Biochemist: The target is a bacterial beta-lactamase, or possibly one domain of it: MPLTEEDGYRLYNERKFKEAFDILFDKAAYENNAEAQYYIGKMYRDGDGVEQSEENAIKWWTKARRNGQRDAAFQMSELITSTKNMF

The starting binder is a nanobody: QVQLVESGGGLVQPGGSLRLSCAASGFSLDDTLMTWVRQAPGKGPEWIAVILADITLNRTDSTKGRFTISRDNAKNTLYLQMTSLKPEDTALYYCAKIELQGGQARIEYRGPGTQVTVSS

Here is the predicted structure of the unmutated complex.
Amino acid sequence: MPLTEEDGYRLYNERKFKEAFDILFDKAAYENNAEAQYYIGKMYRDGDGVEQSEENAIKWWTKARRNGQRDAAFQMSELITSTKNMF
Amino acid sequence: QVQLVESGGGLVQPGGSLRLSCAASGFSLDDTLMTWVRQAPGKGPEWIAVILADITLNRTDSTKGRFTISRDNAKNTLYLQMTSLKPEDTALYYCAKIELQGGQARIEYRGPGTQVTVSS
Repeated sequence: MPLTEEDGYRLYNERKFKEAFDILFDKAAYENNAEAQYYIGKMYRDGDGVEQSEENAIKWWTKARRNGQRDAAFQMSELITSTKNMF
Repeated sequence: QVQLVESGGGLVQPGGSLRLSCAASGFSLDDTLMTWVRQAPGKGPEWIAVILADITLNRTDSTKGRFTISRDNAKNTLYLQMTSLKPEDTALYYCAKIELQGGQARIEYRGPGTQVTVSS
């Protein structure tokens, strides 16, 4: 039976992050699924099933926001607001 | 390759306005963290503002409310609109693409800057 995005979210909640990432990445990249893109962004932020990367989190949250996901903008704002001063 | 080129600086009287431009090539601005920094003679650099998508944050209290960061994705160009200019705004202004590492911002690429001089 084909795996669904809900299978991905369930695995994420069960902390089975590599399996969750594989499913959700397929939905995010090939189905342009906004909610999956949002989760991929969170997984990159935290290093859940993938090497941690703020740059990739931003790229996936930007896609999620463009596709109508409502929480991605808040996450990007929090990331910017929490950034230490460069100088 | 990656290039950032600023323009729009010059001599302006106190109370005046300028719009600085930053033309980017070699990458798209639309999903990057971009910023303006200024460097006055004999002072350390100041982080003025940052933009990601249409989210902006002012980083320097003395320019808050007077300076606005924005971008035009179709032109791949970043802007700094400056109003109510004061002599203490005199500085070299440069744009930069920054990256985050564990909540720390680092300049990845920057331009050579454009000089803004505010004087009577």

Where do they meet?

Structural biologist: Numbering each chain sequentially, binder CDR2 covers a hydrophobic helical patch around target I58, M76 and I80. Binder D30 and D54 pair with target R66 and R65. CDR3 reaches target E54 and the loop from T83 to F87, which the framework also touches. Every structure and outcome here is a computed prediction, untested by experiment.

Biochemist: Is the first trial, L52V with L100F, expected to increase affinity?

Structural biologist: No, a decrease is expected, so the start remains the working design. The shorter V52 only grazes target I58, M76 and I80, where leucine was well seated. In CDR3, F100 gains target I58 but loses L79. Poorer hydrophobic fit at either position could be responsible.

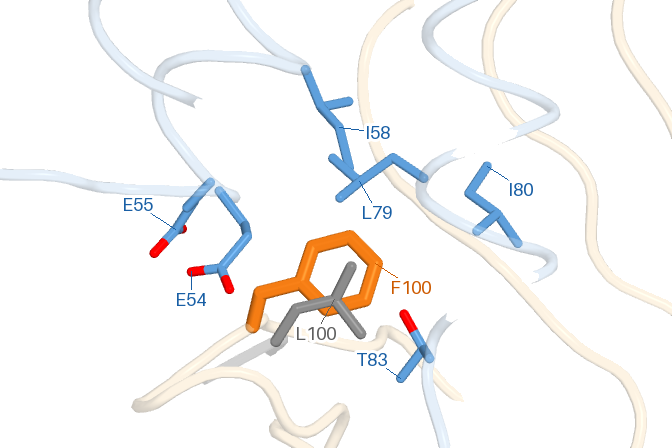
L100F beside target E54, I58, L79 and T83, with the old side chain gray, the new one orange and target residues blue. Here and below, any dashes link polar atoms that lie close in one sampled model; only those that persist from model to model count as bonds in the text.

Biochemist: Does K97H with I107M bind more tightly or more loosely?

Structural biologist: More loosely, by prediction, so both are dropped. Binder position 97 has no lasting target contact with either side chain, while M107 rests on target F87 instead of M86. Binder I55 also loses target S77. These small shifts offer no clear cause.

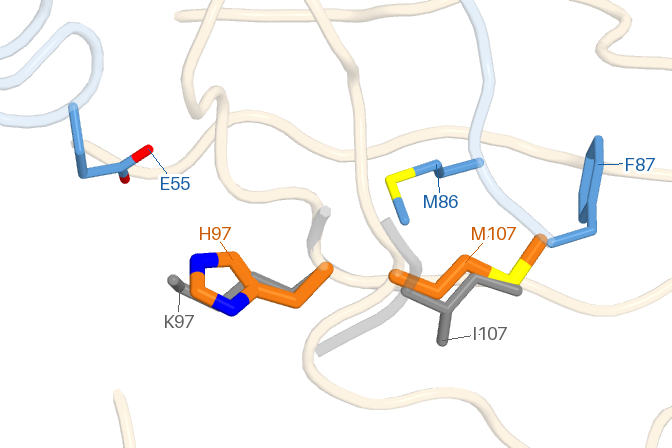
I107M and K97H with target E55, M86 and F87.

Biochemist: Are L52I, N58W and A105L bad news for binding?

Structural biologist: No, good news: predicted binding rises, and all three enter the working design. Binder N58 had no stable partner, whereas W58 lies against target T81, M86 and F87. L105 keeps target M86, adds I80 and T83, and hydrogen-bonds through its backbone to N85. The pose shifts, with I52 moving to target T62 and framework V37 and P45 leaving target F87. The larger side chains plausibly bury more hydrophobic surface, though no mutation is isolated.

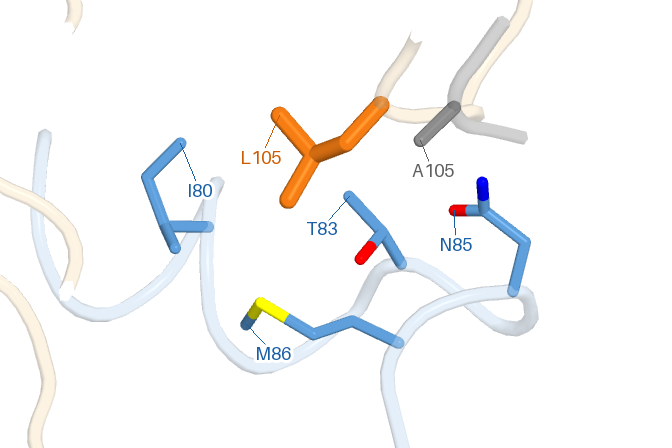
A105L with target I80, T83, N85 and M86.

Biochemist: Is the variant with I52N, L100S and Q104Y worth pursuing?

Structural biologist: No, it is predicted to bind far worse. N52 hydrogen-bonds to target T62, and S100 to target E54, replacing nonpolar contacts that included L79. Y104 settles against target K84 and M86, while binder G102 loses its backbone bond to E54. The new hydrogen bonds, which must compete with water, may not repay the lost packing.

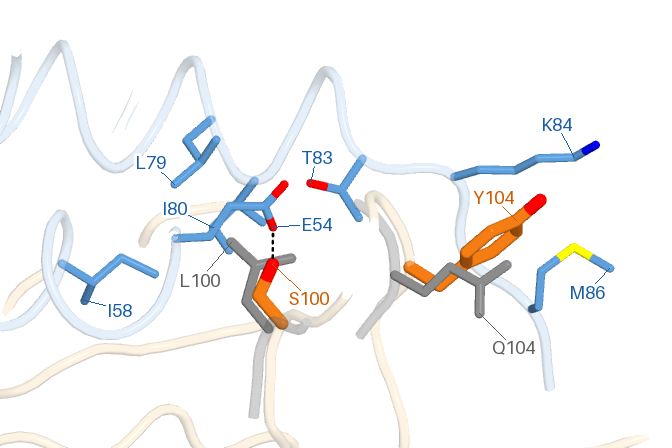
L100S and Q104Y with target E54, L79, K84 and M86.

Biochemist: True or false: I55S with G102K binds less tightly than the working design.

Structural biologist: False; computed binding is roughly equal, and neither is kept. S55 merely brushes target R65, which isoleucine leaned on, and K102 preserves the backbone hydrogen bond to target E54. That bond needs no particular side chain, which may explain why lysine is tolerated.

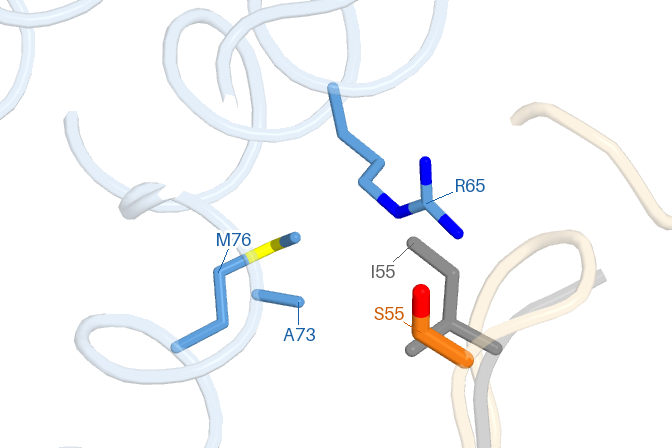
I55S with target R65, A73 and M76.

Biochemist: Should we expect L100I with Q104Y to raise affinity?

Structural biologist: Yes, an increase is expected, and both carry forward. I100 retains target E54 and L79 and adds T83. Where glutamine hardly reached target N85, Y104 lies against K84 and N85, and binder G103 gains a backbone-to-backbone hydrogen bond with K84. Together they seem to seat CDR3 better against the target loop.

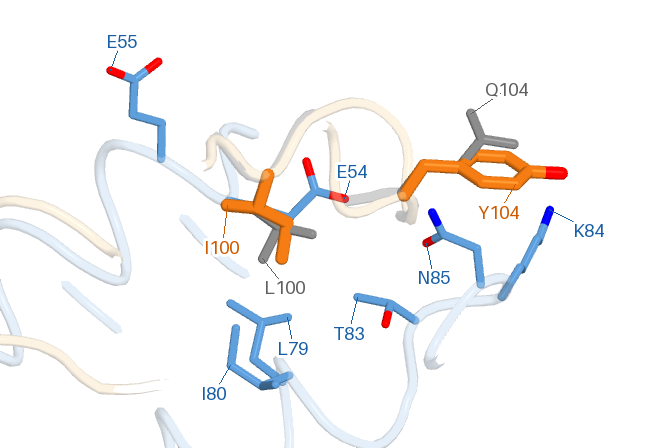
L100I and Q104Y with target E54, L79, T83, K84 and N85.

Biochemist: Do L57Y, W58Y and Y104F make binding tighter or looser?

Structural biologist: Much looser in the prediction, so the working design stands. Y57 still covers target M76, S77 and I80, but exchanges a backbone hydrogen bond with S77 for a bond to the A73 backbone. Y58 gives up target M86 and F87, and F104 leaves target K84. Aromatic rings appear not to be interchangeable here.

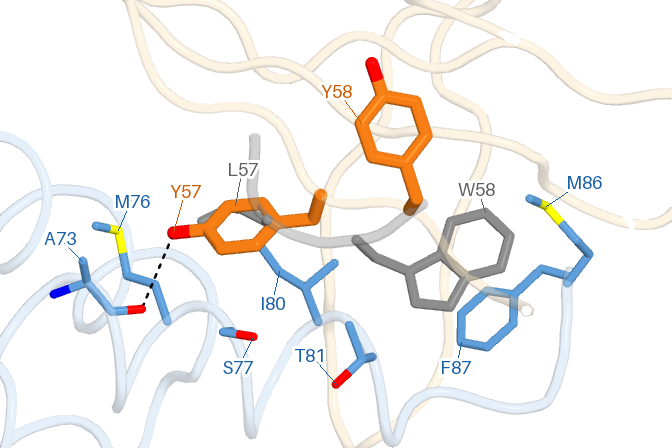
L57Y and W58Y with target A73, S77, I80, T81, M86 and F87.

Biochemist: Do D30Y, A53V and G103A spell trouble?

Structural biologist: Yes, modelled binding suffers greatly. Y30 replaces a backbone hydrogen bond to target R66 with packing, and V53 meets target T62 and R65. A103 loses glycine's backbone bonds to target E54 and K84. Glycine may permit a turn that alanine strains, although the other mutations could share the blame.

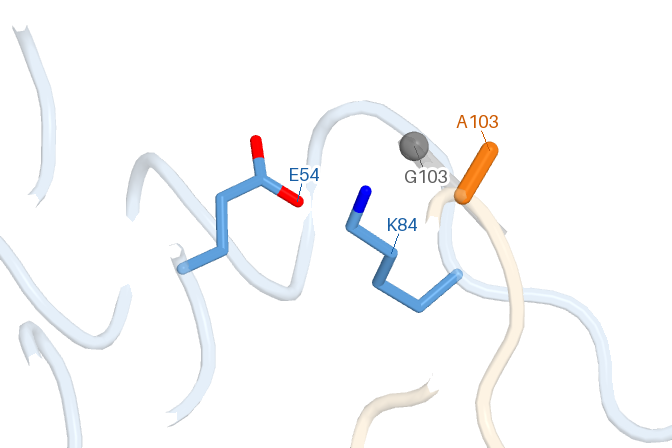
G103A with target E54 and K84.

Biochemist: Is the combination of I55R, T56R and G103E worth following up?

Structural biologist: No, its predicted binding is far worse. Beforehand, binder I55 rests on target R65 and A73, T56 skims target S77, and G103 bonds to target E54 and K84. The variant cannot be placed reliably, so its contacts are unknown. Repulsion from target R65 or E54 is only a guess.

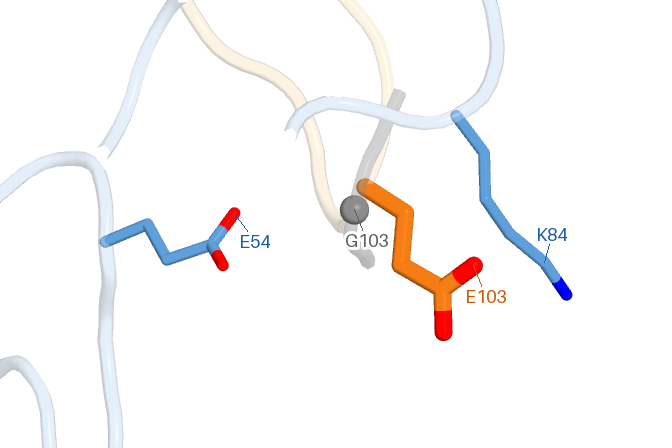
G103E with target E54 and K84.

Biochemist: True or false: V50Y with Y104D weakens binding.

Structural biologist: True, and the predicted loss is large. Y50 keeps target I80 and adds M86. D104 hydrogen-bonds to target N85 but abandons K84, forming no salt bridge despite the opposite charges. Binder D30 and D31 also lose their bonds to target R66. Either added bulk at 50 or the missing ring at 104 might unsettle the fit.

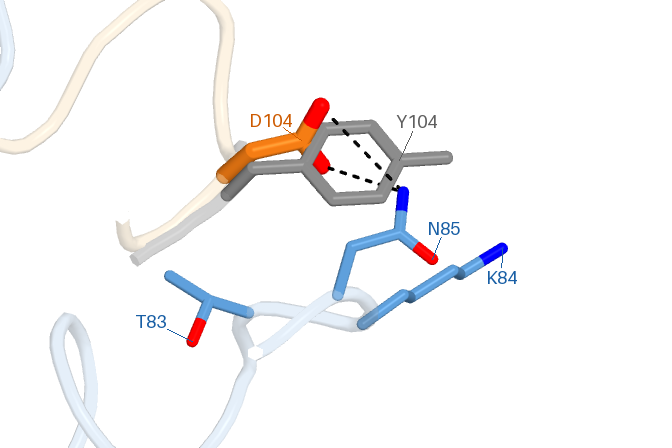
Y104D with target T83, K84 and N85.

Biochemist: Is V50T with G102D expected to improve affinity?

Structural biologist: No, a large decrease is expected. T50, similar in size to valine but polar, scarcely reaches target I80. D102 loses the backbone bond to target E54, and binder W58 comes away from target T81, M86 and F87. Since lysine at 102 kept that bond, repulsion between the acids is plausible, though threonine may also contribute.

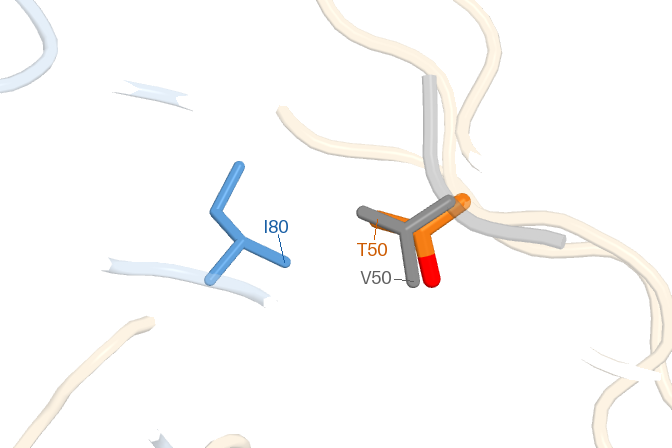
V50T with target I80.

Biochemist: Tighter or looser with I55V and I98V?

Structural biologist: Neither; it is predicted to bind about as well, and the working design stays. V55 touches target R65 and A73 as isoleucine did, and binder position 98 has no persistent target contact either way. Binder D54 gains a salt bridge to R65 without evident net benefit.

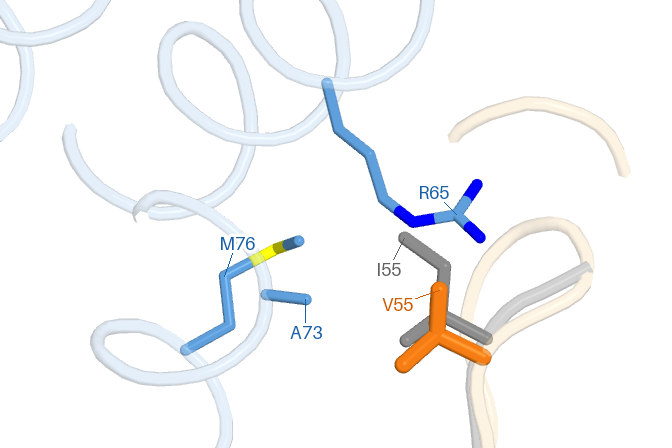
I55V with target R65, A73 and M76.

Biochemist: Are L33Y, A53Q and Y104N bad news?

Structural biologist: Yes, predicted binding falls sharply. Y33 extends from target I80 to I58 and M76, hydrogen-bonding to the M76 backbone, and Q53 bonds to target T62 and R65. But N104 disengages, and binder L57 loses its contact with M76 and its bond to target S77. The losses apparently outweigh those attractive new contacts.

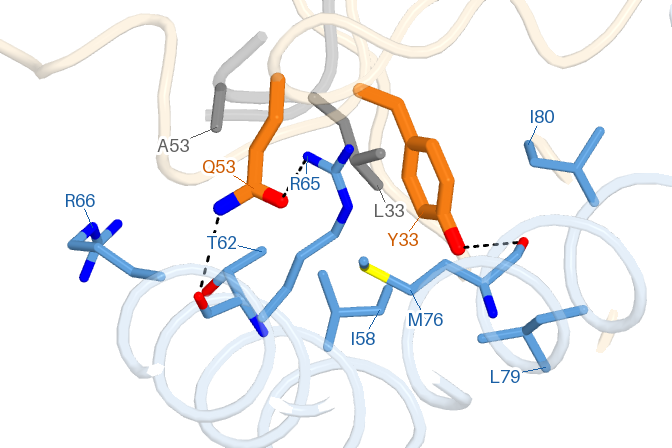
L33Y and A53Q with target I58, T62, R65, M76 and I80.

Biochemist: Is A53D with I55V and Q101S worth pursuing?

Structural biologist: Yes, it is predicted to bind better and becomes the working design. Binder A53 only grazed target T62 and R66; D53 forms a salt bridge with R66, while neighbouring binder D54 gains one with target R65. V55 stays against R65, and S101, like glutamine, hardly engages target E54. Matching acids to both arginines is the likeliest explanation, but A53D is never tried alone.

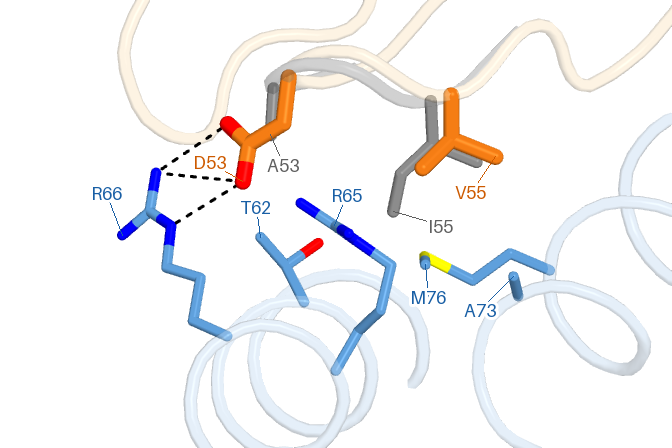
I55V and A53D with target T62, R65, R66 and A73.

Biochemist: True or false: L57Y with Y104E binds less tightly than that design.

Structural biologist: True, far less tightly by prediction. Y57 keeps target S77 and I80 but loses M76 and the backbone bond to S77. E104 moves from target K84 to M86. Both trials containing L57Y also replace Y104, so their costs cannot be separated.

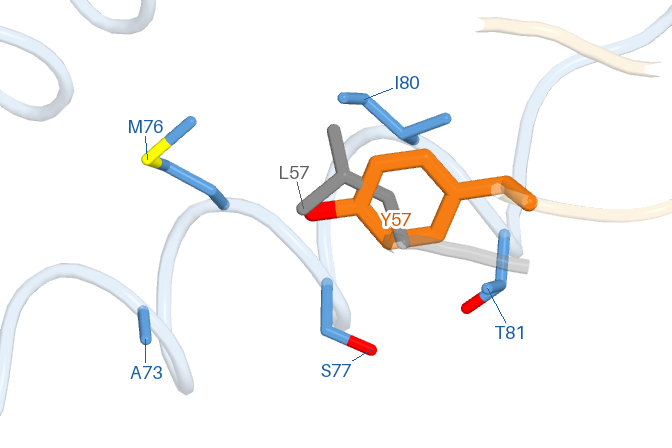
L57Y with target M76, S77 and I80.

Biochemist: Are V50L, I52V and I100L expected to increase affinity?

Structural biologist: No, a decrease is expected, and none is kept. L50 still meets target I80, and V52 still meets target T62 and M76. L100 holds target E54 and L79 but loses T83, the contact gained earlier with isoleucine. That suggests branching matters at 100, with the other mutations possibly contributing.

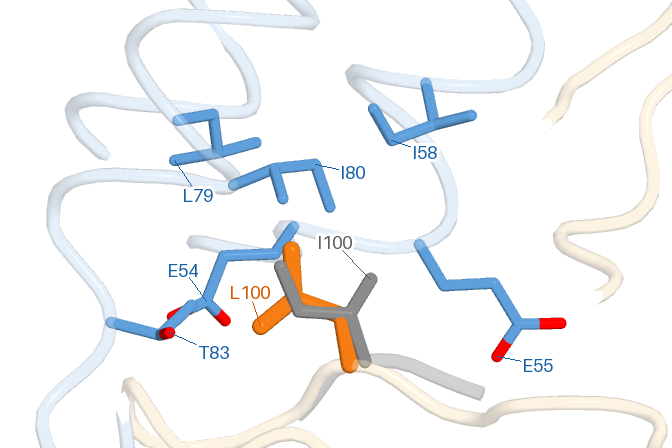
I100L with target E54, L79 and T83.

Biochemist: Does D53R with S101D bind more tightly or more loosely?

Structural biologist: Much more loosely in the prediction, so both are discarded. R53 touches target T62 and R66, but puts a positive charge beside R66 where there was a salt bridge. D101 brings a negative charge close to target E54. Repulsion at both places probably contributes.

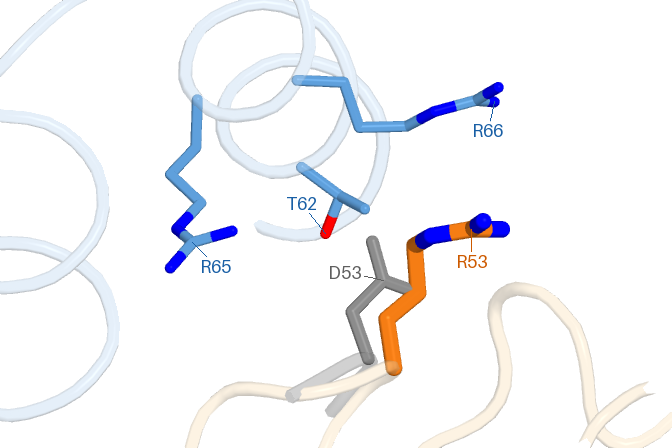
D53R with target T62, R65 and R66.

Biochemist: Which design comes out best overall?

Structural biologist: The one carrying L52I, A53D, I55V, N58W, L100I, Q101S, Q104Y and A105L. It is predicted to bind far better than the start, with a confidently modelled interface. Its sequence is: QVQLVESGGGLVQPGGSLRLSCAASGFSLDDTLMTWVRQAPGKGPEWIAVIIDDVTLWRTDSTKGRFTISRDNAKNTLYLQMTSLKPEDTALYYCAKIEISGGYLRIEYRGPGTQVTVSS

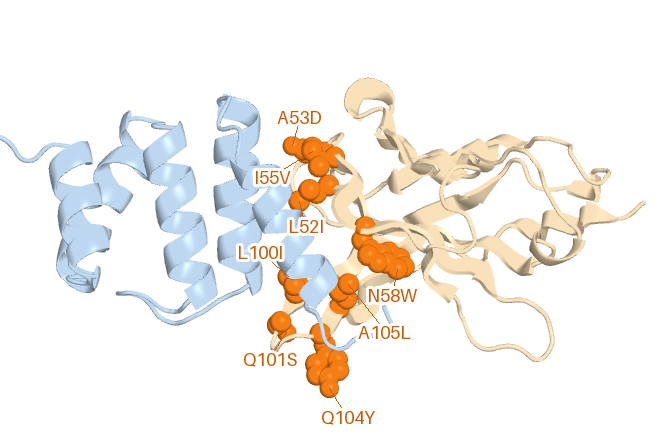
The whole final complex, with the target pale blue, the binder pale orange and side chains that differ from the start as orange spheres.

Biochemist: What does this target want from a binder?

Structural biologist: The predictions favor a hydrophobic centre with acids at its edge. Aliphatic binder residues L33, V50, I52 and L57 cover the patch around target M76 and I80, while binder D31 and D53 pair with target R66, and binder D54 with target R65. Toward the target loop, they favor tryptophan at binder 58 against F87, isoleucine at 100 against L79 and T83, tyrosine at 104 against K84, and leucine at 105 spanning I80 and the loop. Glycine at binder 103 links target E54 and K84 through its backbone.

Binder position 55 tolerates smaller side chains. The predictions disfavor acids at binder 101 to 103 near target E54, arginine at binder 53 near target R66, polar replacements at binder 50, 52 and 100, and giving up binder G103 or Y104. Because the mutations come in groups, each of these preferences remains an inference.